Researcher: An arginine sits on a strand at the heart of this site, among aromatic and aliphatic side chains. The target is an OmpA family protein from Vibrio: LNRSFDLTTSYSSLQSFLLKHGVDYEVLPGNHVMVKLKDTIKFETGSAKVSPDSSYWLGMMGEYLANDPGIDIVIDGHADSTGAPTFNDGLSLRRAKQVKQTLIKNNVAMDSIFTRGYGEYVPACSNKTTAGKACNRRVEVLFVVSNN

The starting minibinder is: MSLKEKIESLLENPYTDEELREVIEEAIEKIKEVKRKFNSKDPEVKDAFRSLFFLAKLALSSIGEGNNPEIVYALKQIHKELTDLEIYLEKEQ

In silico complex, binder last:
């Protein structure tokens, strides 16, 4: 193997970090390496507050990310189907922004972090059950490596 | 048809990758247009435009990956945030 092979040093380092911490992920196809974490950050109904457990994990992730300028972070906020769609548009974006602020607090560069709000429109689980709604009240994290 | 109407059409009707690409490219051109119109030196405004460009280009690079509804909802948010930014800038003169 070529020691200077640069498909990316950042991707290999990120992969090692995720494996070390037991974090499931998938690599998405595209023009650059996109890593979507399967573990999500969960929220209570109507809340954008990041829980203490999530803050701890984001802190550890932030320490890693602060030392790797080759990774951009895309944070996707989501809501369950409770309440008005326009309220959920805002709530989902606020959830993403709270996660962004937590990463900034842990020294991740602000210009490396991007937020999206999907409202209630992209559910991961059924909105017909209490458990499914809890599943949908979430933030997803995507790492974009070697972007253009 | 306005960019808003085109995005709403993508949410309501079938579309091809080429049709999606064209609307995303129109959104990118609209971001450029608004940026040129106001030419703000405010760092927060510059960062807002940089973020809109990044997300629109990410949407463009994601076409054909089997998550088309997600791309359209992302595009809807980009348009909303661009609209809000334009309104803000009009108040600033």
């Amino acid at each position: 193997l070529n020691r200077s092979f640069d498909l990316t040093t950042s991707y290999s380092s990120l992969q090692s970090f995720l494996l070390k911490h037991g974090v499931d992920y998938e690599v998405l196809p595209g023009n650059h390496v996109m890593v979507k974490l399967k573990d999500t950050i969960k929220f209570e109904t109507g809340s954008a507050k990041v829980s203490p457990d999530s803050s701890y994990w984001l802190g550890m992730m932030g320490e890693y990310l602060a030392n790797d300028p080759g990774i951009d972070i895309v944070i996707d906020g989501h809501a369950d189907s409770t309440g008005a769609p326009t309220f959920n548009d805002g709530l989902s974006l606020r959830r993403a922004k709270q996660v962004k602020q937590t990463l900034i607090k842990n020294n991740v560069a602000m210009d490396s972090i991007f937020t999206r709000g999907y409202g209630e429109y992209v559910p991961a689980c059924s909105n017909k059950t209490t458990a499914g709604k809890a599943c949908n009240r979430r933030v997803e994290v995507l790492f974009v490596v070697s972007n253009n | 048809m306005s960019l808003k109407e085109k995005i709403e059409s993508l949410l309501e009707n079938p579309y091809t990758d080429e049709e999606l690409r064209e609307v995303i490219e129109e959104a990118i051109e609209k971001i450029k247009e608004v940026k040129r119109k106001f030419n703000s030196k405010d760092p927060e405004v510059k960062d807002a435009f940089r973020s809109l460009f990044f997300l629109a280009k990410l949407a463009l690079s994601s076409i054909g990956e089997g998550n088309n509804p997600e791309i359209v909802y992302a595009l809807k948010q980009i348009h909303k945030e661009l609209t809000d930014l334009e309104i803000y800038l009009e108040k600033e003169q």

How do they meet?

Modeller: The structures, and every verdict on whether binding rises, falls or holds, are computed rather than measured. On binder helix 3, L55 rests against that arginine, target R116. Binder F54 covers target D72, V74 and F114, while R50 hydrogen-bonds to the target's D111 backbone. On helix 4, Y73 lies against target Y118, Y121 and V122, and Q77 hydrogen-bonds to the target's G117 backbone.

Researcher: What does the first round, T16→S + E65→F + A74→D + K76→Y, do?

Modeller: Predicted affinity decreases sharply. Where A74 leaned on target Y118, aspartate hydrogen-bonds to it and forms a salt bridge with R116. However, the binder sits differently, and its position 65 leaves target P29.

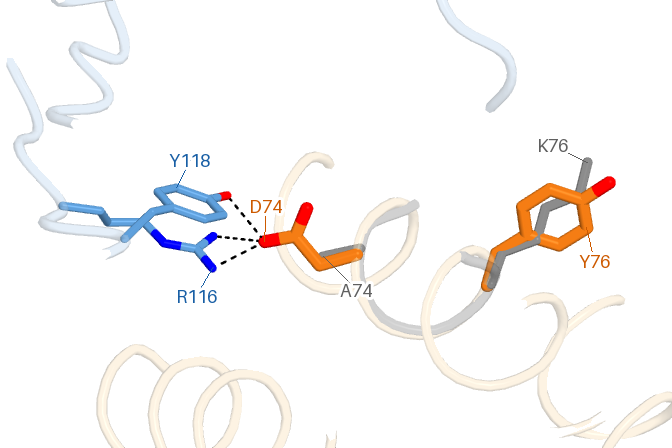
A74→D + K76→Y near target R116 and Y118 (blue), with old side chains gray, new ones orange and the old binder overlaid on the new pose. Only one of the repeated predictions is pictured each time, with dashes for its possible hydrogen bonds; the text counts only contacts that most of the models share.

Researcher: And E70→M + Y73→L + Q77→R?

Modeller: It ranks worse than the start. R77 keeps the bond to target G117 and pairs with D89, but L73 only grazes the target loop that tyrosine covered. That lost packing may outweigh the salt bridge.

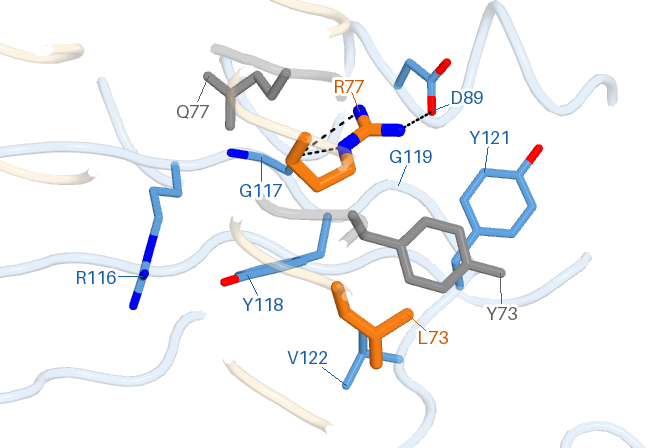
Q77→R + Y73→L with target D89, G117, Y118 and Y121.

Researcher: What about R50→M + F54→V + E70→D + A74→D?

Modeller: It scores far below the start, with no reliable placement. Methionine lacks R50's hydrogen-bonding group and valine is much smaller than F54, so either could contribute.

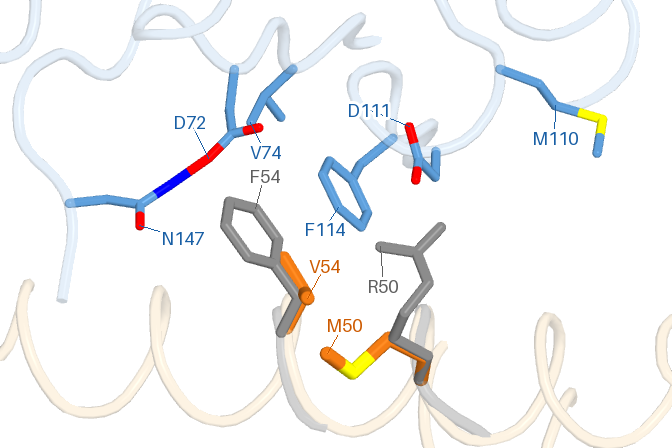
R50→M + F54→V on the earlier pose, near target V74, D111 and F114.

Researcher: How does L55→F + L58→F + Q77→M + E81→I fare?

Modeller: It is predicted to impair binding greatly. In an altered pose, F58 reaches target H32, M34 and V144, F55 trades target R116 for V74, and M77 loses the bond to target G117.

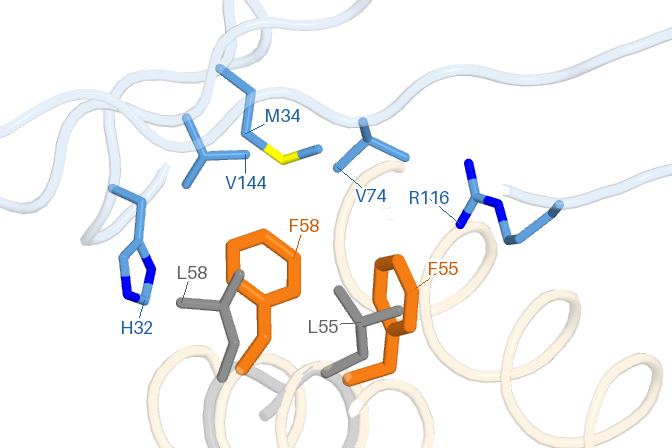
L58→F + L55→F near target H32, M34, V74 and V144, with the old binder overlaid on the new pose.

Researcher: And F54→L + L58→Q + E70→F?

Modeller: It ranks far worse. The binder reorients, with F70 taking F54's patch and L54 moving to target D89, Y118 and Y121. This suggests that the patch attracts an aromatic ring.

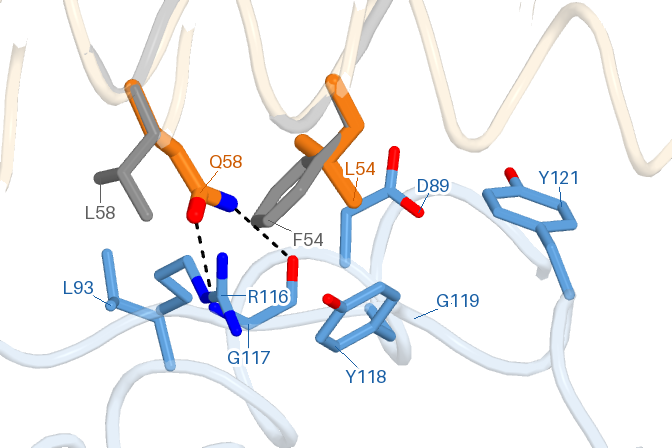
F54→L + L58→Q near target D89, L93, G117 and Y118, with the old binder overlaid on the new pose.

Researcher: What happens with L58→F + E65→V + P69→V + A74→T?

Modeller: Predicted affinity increases, making this the running best. L58 touched target V74, whereas F58 spans M34, R116, L142 and V144, a largely hydrophobic surface suited to a ring. T74 hydrogen-bonds to target R116 and Y118, and Q77 adds a bond to the target's T115 backbone. The new valines make only glancing contact, so F58 and T74 are the likelier contributors, though neither is isolated.

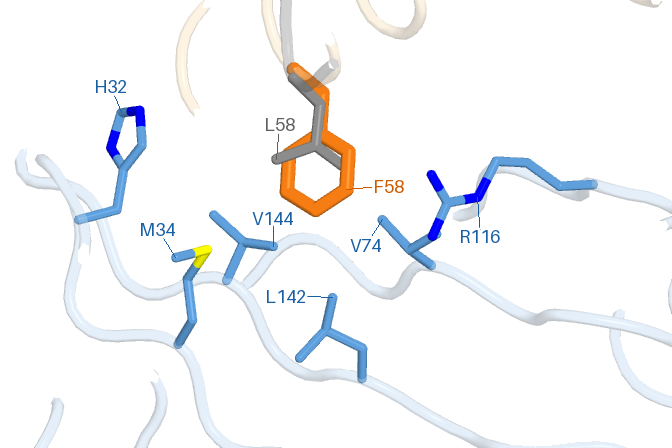
L58→F among target M34, R116, L142 and V144.

Researcher: From there, F58→L + V65→S + E70→D + Y73→K?

Modeller: That scores far below the running best. Of the ring's target partners, L58 retains only V144. On helix 4, D70 loses target V122 and K73 loses Y121, so packing thins on both helices.

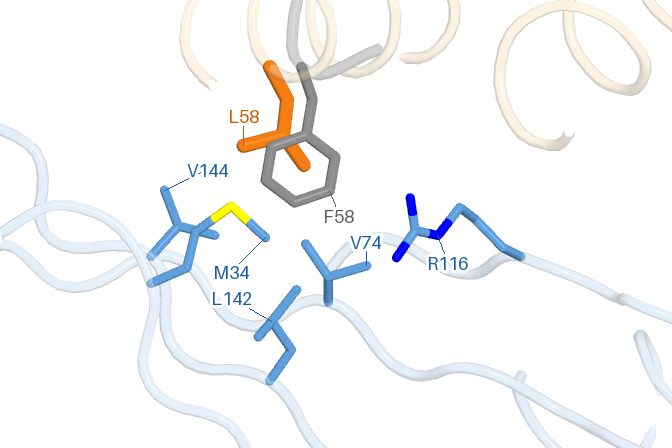
F58→L with target M34, R116, L142 and V144.

Researcher: What about Y73→R alone?

Modeller: It ranks better and is carried forward. Arginine lies against target Y118 and Y121 just as tyrosine did, so the contacts don't explain the gain. Attraction between its positive charge and those rings is one possibility.

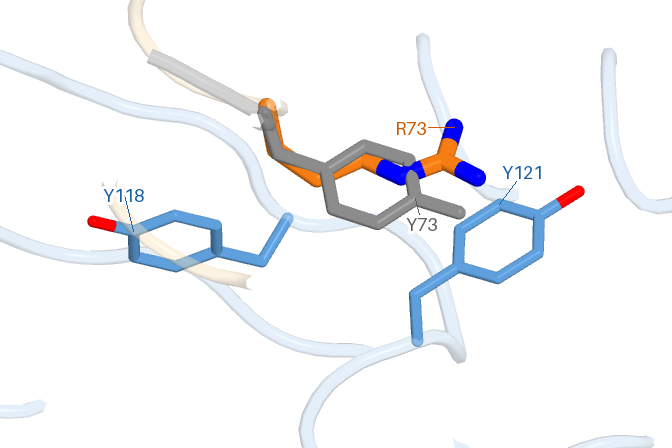
Y73→R beside target Y118 and Y121.

Researcher: And L55→F + V69→I + E70→P?

Modeller: Predicted affinity decreases steeply. F55 adds target V74, F114 and T115 to its contacts, but F58 loses target V144. The bulkier side chain may displace its neighbour, and proline may strain helix 4.

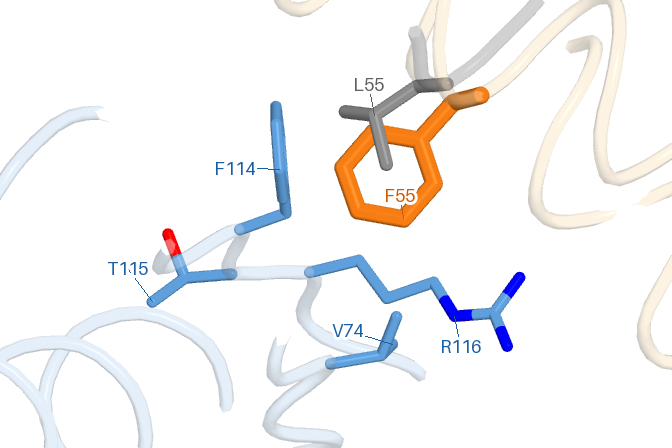
L55→F with target V74, F114, T115 and R116.

Researcher: How does D47→N + F54→E + E81→D do?

Modeller: It ranks far worse, and its docking is uncertain. Glutamate would replace a well-packed ring with a negative charge near target D72, probably a poor match.

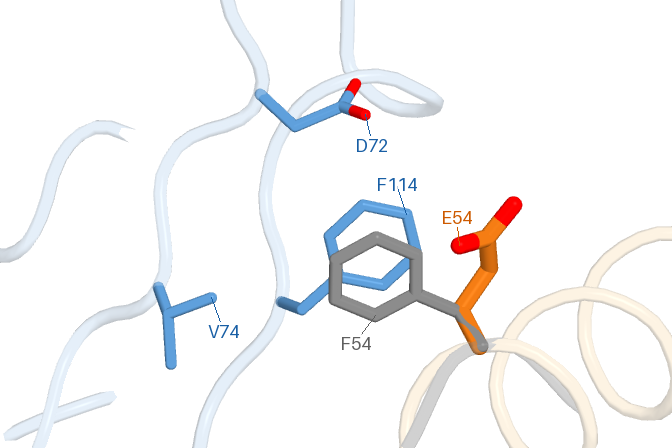
F54→E on the earlier pose, near target D72, V74 and F114.

Researcher: And F58→W + N67→D + E70→D + R73→K?

Modeller: This is predicted to impair binding severely, and no dependable pose emerges. Tryptophan may be too large for F58's niche, but the added acids and the loss of R73 could also matter.

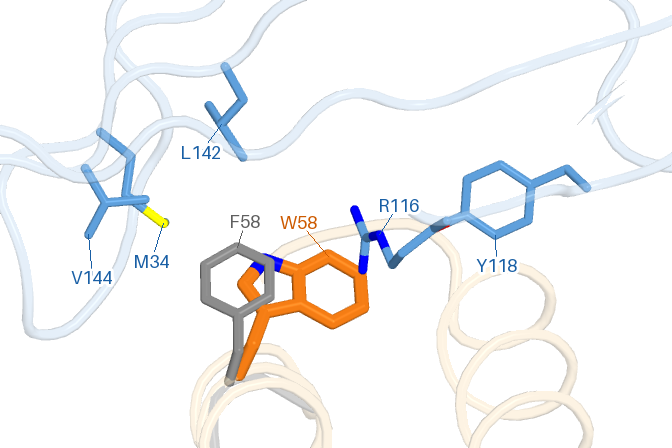
F58→W on the earlier pose, near target M34, R116, L142 and V144.

Researcher: What of F54→Q + L55→E + E70→R + E81→Q?

Modeller: It scores far below the running best, without a clear binding mode. Making positions 54 and 55 polar plausibly undoes helix 3's packing against target F114 and R116.

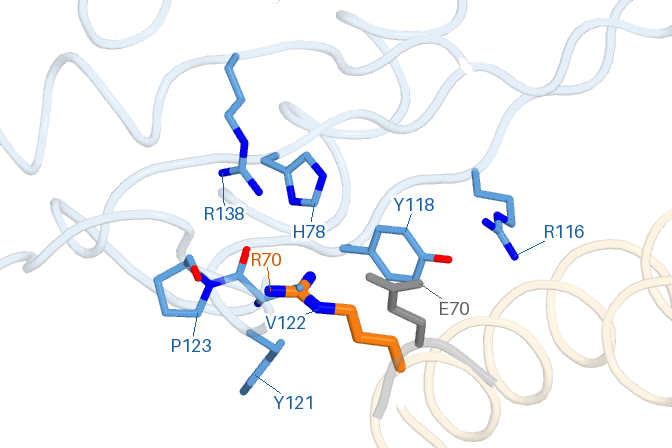
E70→R on the earlier pose, near target Y118, V122 and R138.

Researcher: And S51→R + L55→I + F58→I + E70→A?

Modeller: It ranks much worse. R51 gains hydrogen bonds to the target backbone at M110 and I113, but approaches the target's like-charged K100. I58 holds only target V144, as leucine did.

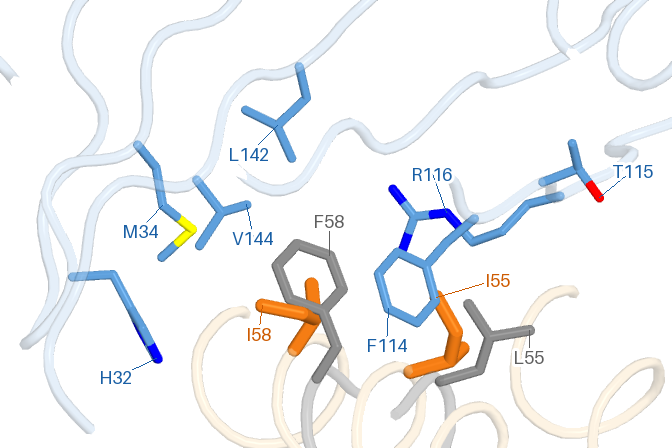
F58→I + L55→I with target M34, F114, R116 and V144.

Researcher: What does L55→I + N67→H + Q77→E + E81→D do?

Modeller: Predicted affinity decreases greatly, leaving no trustworthy pose. Q77 bonded to the target backbone at T115 and G117. Glutamate cannot donate hydrogen bonds as glutamine does, which may be part of the cost.

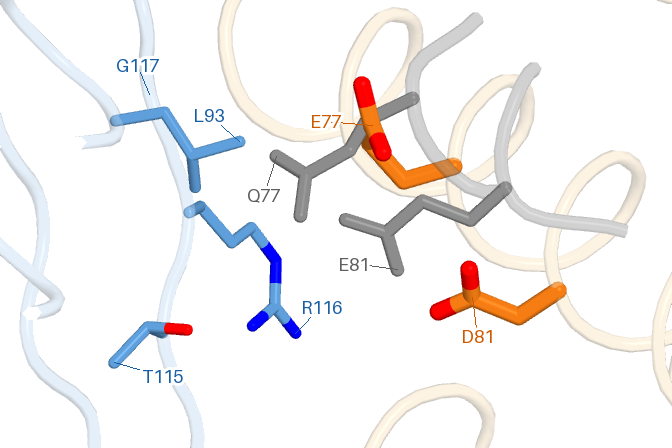
Q77→E + E81→D near target L93, T115 and G117.

Researcher: And D47→H + R50→G + R73→I?

Modeller: It scores below the running best. H47 gains a hydrogen bond to target D111, and I73 still meets both target tyrosines. G50, however, gives up R50's backbone bond and most of its packing, and may loosen helix 3.

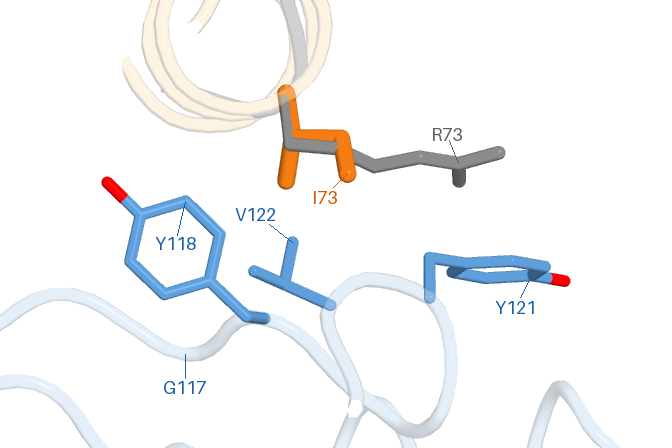
R73→I beside target Y118 and Y121.

Researcher: What about Q77→R alone?

Modeller: It is predicted to impair binding heavily, and the binder cannot be placed with confidence. Arginine reached target D89 in the second round's different background, but that design also lost ground. Glutamine's compact amide probably fits this stretch of backbone better.

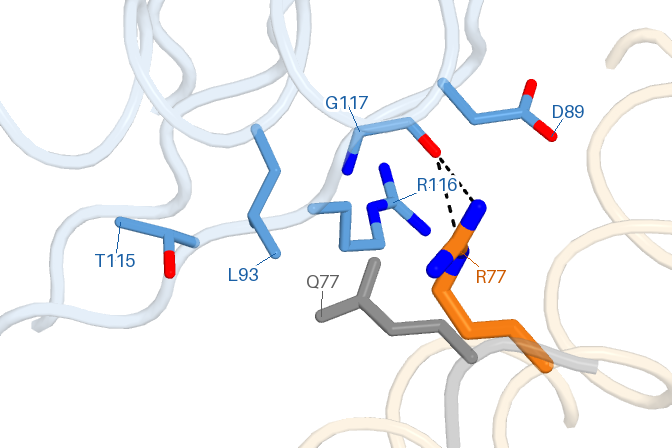
Q77→R near target D89, T115, R116 and G117.

Researcher: And D47→H + F54→M + Q77→E?

Modeller: It ranks far worse, with its position on the target unresolved. Both F54's ring and Q77's amide are gone, and their effects cannot be separated.

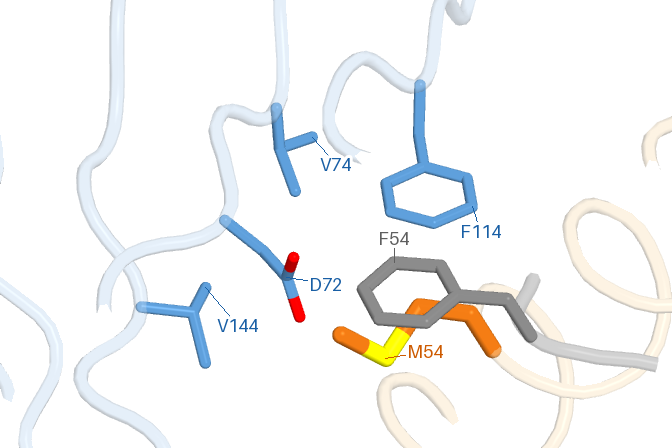
F54→M near target D72, V74 and F114.

Researcher: How does D47→N + R50→H + S62→M fare?

Modeller: It is predicted to improve binding and is kept. N47 settles against target M110, which aspartate only brushed. H50 preserves arginine's contacts with target D111 and F114, including the backbone bond. M62 reaches target M34, where serine had no lasting contact. Added packing at both ends of helix 3's binding face may explain the gain.

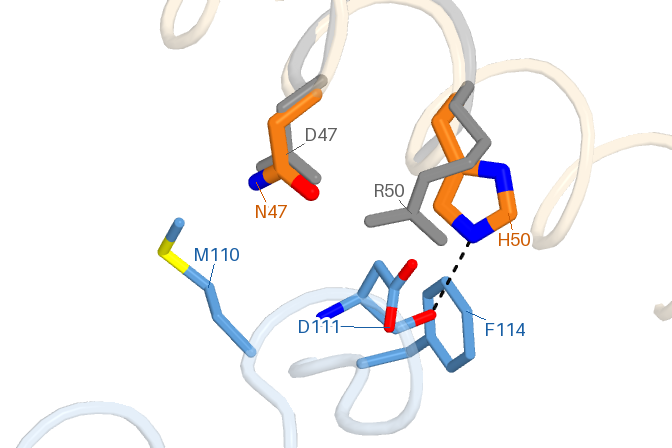
R50→H + D47→N with target M110, D111 and F114.

Researcher: Which design is best overall?

Modeller: That one, which ranks far better than the start and has a confidently predicted interface. It carries D47→N + R50→H + L58→F + S62→M + E65→V + P69→V + Y73→R + A74→T.

Its sequence is: MSLKEKIESLLENPYTDEELREVIEEAIEKIKEVKRKFNSKDPEVKNAFHSLFFLAKFALSMIGVGNNVEIVRTLKQIHKELTDLEIYLEKEQ

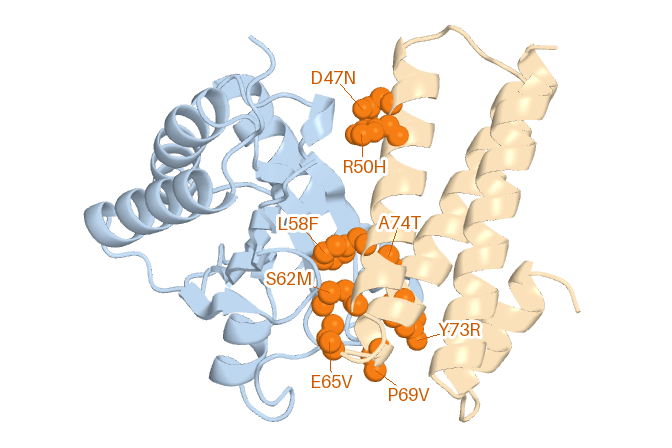
The final complex, with the target pale blue, the binder pale orange and side chains that differ from the start as orange spheres.

Researcher: So what does this target want from a binder?

Modeller: On helix 3, the predictions favor phenylalanine at 54, over target V74 and F114, and at 58, against target M34, R116, L142 and V144. Around these sit leucine at 55, methionine at 62, asparagine at 47 and, at 50, a hydrogen-bond donor for the target's D111 backbone.

On helix 4 they favor polar partners: threonine at 74 for target R116 and Y118, glutamine at 77 for the backbone of target T115 and G117, and arginine at 73 against the target's tyrosines. Only the preferences at 73 and 77 rest on single mutations, and the others are inferred from combinations.

The predictions disfavor designs that replace F54 or Q77, swap F58 for something smaller or larger, or put a ring at 55. An extra salt bridge is not enough when the pose shifts or existing packing is lost.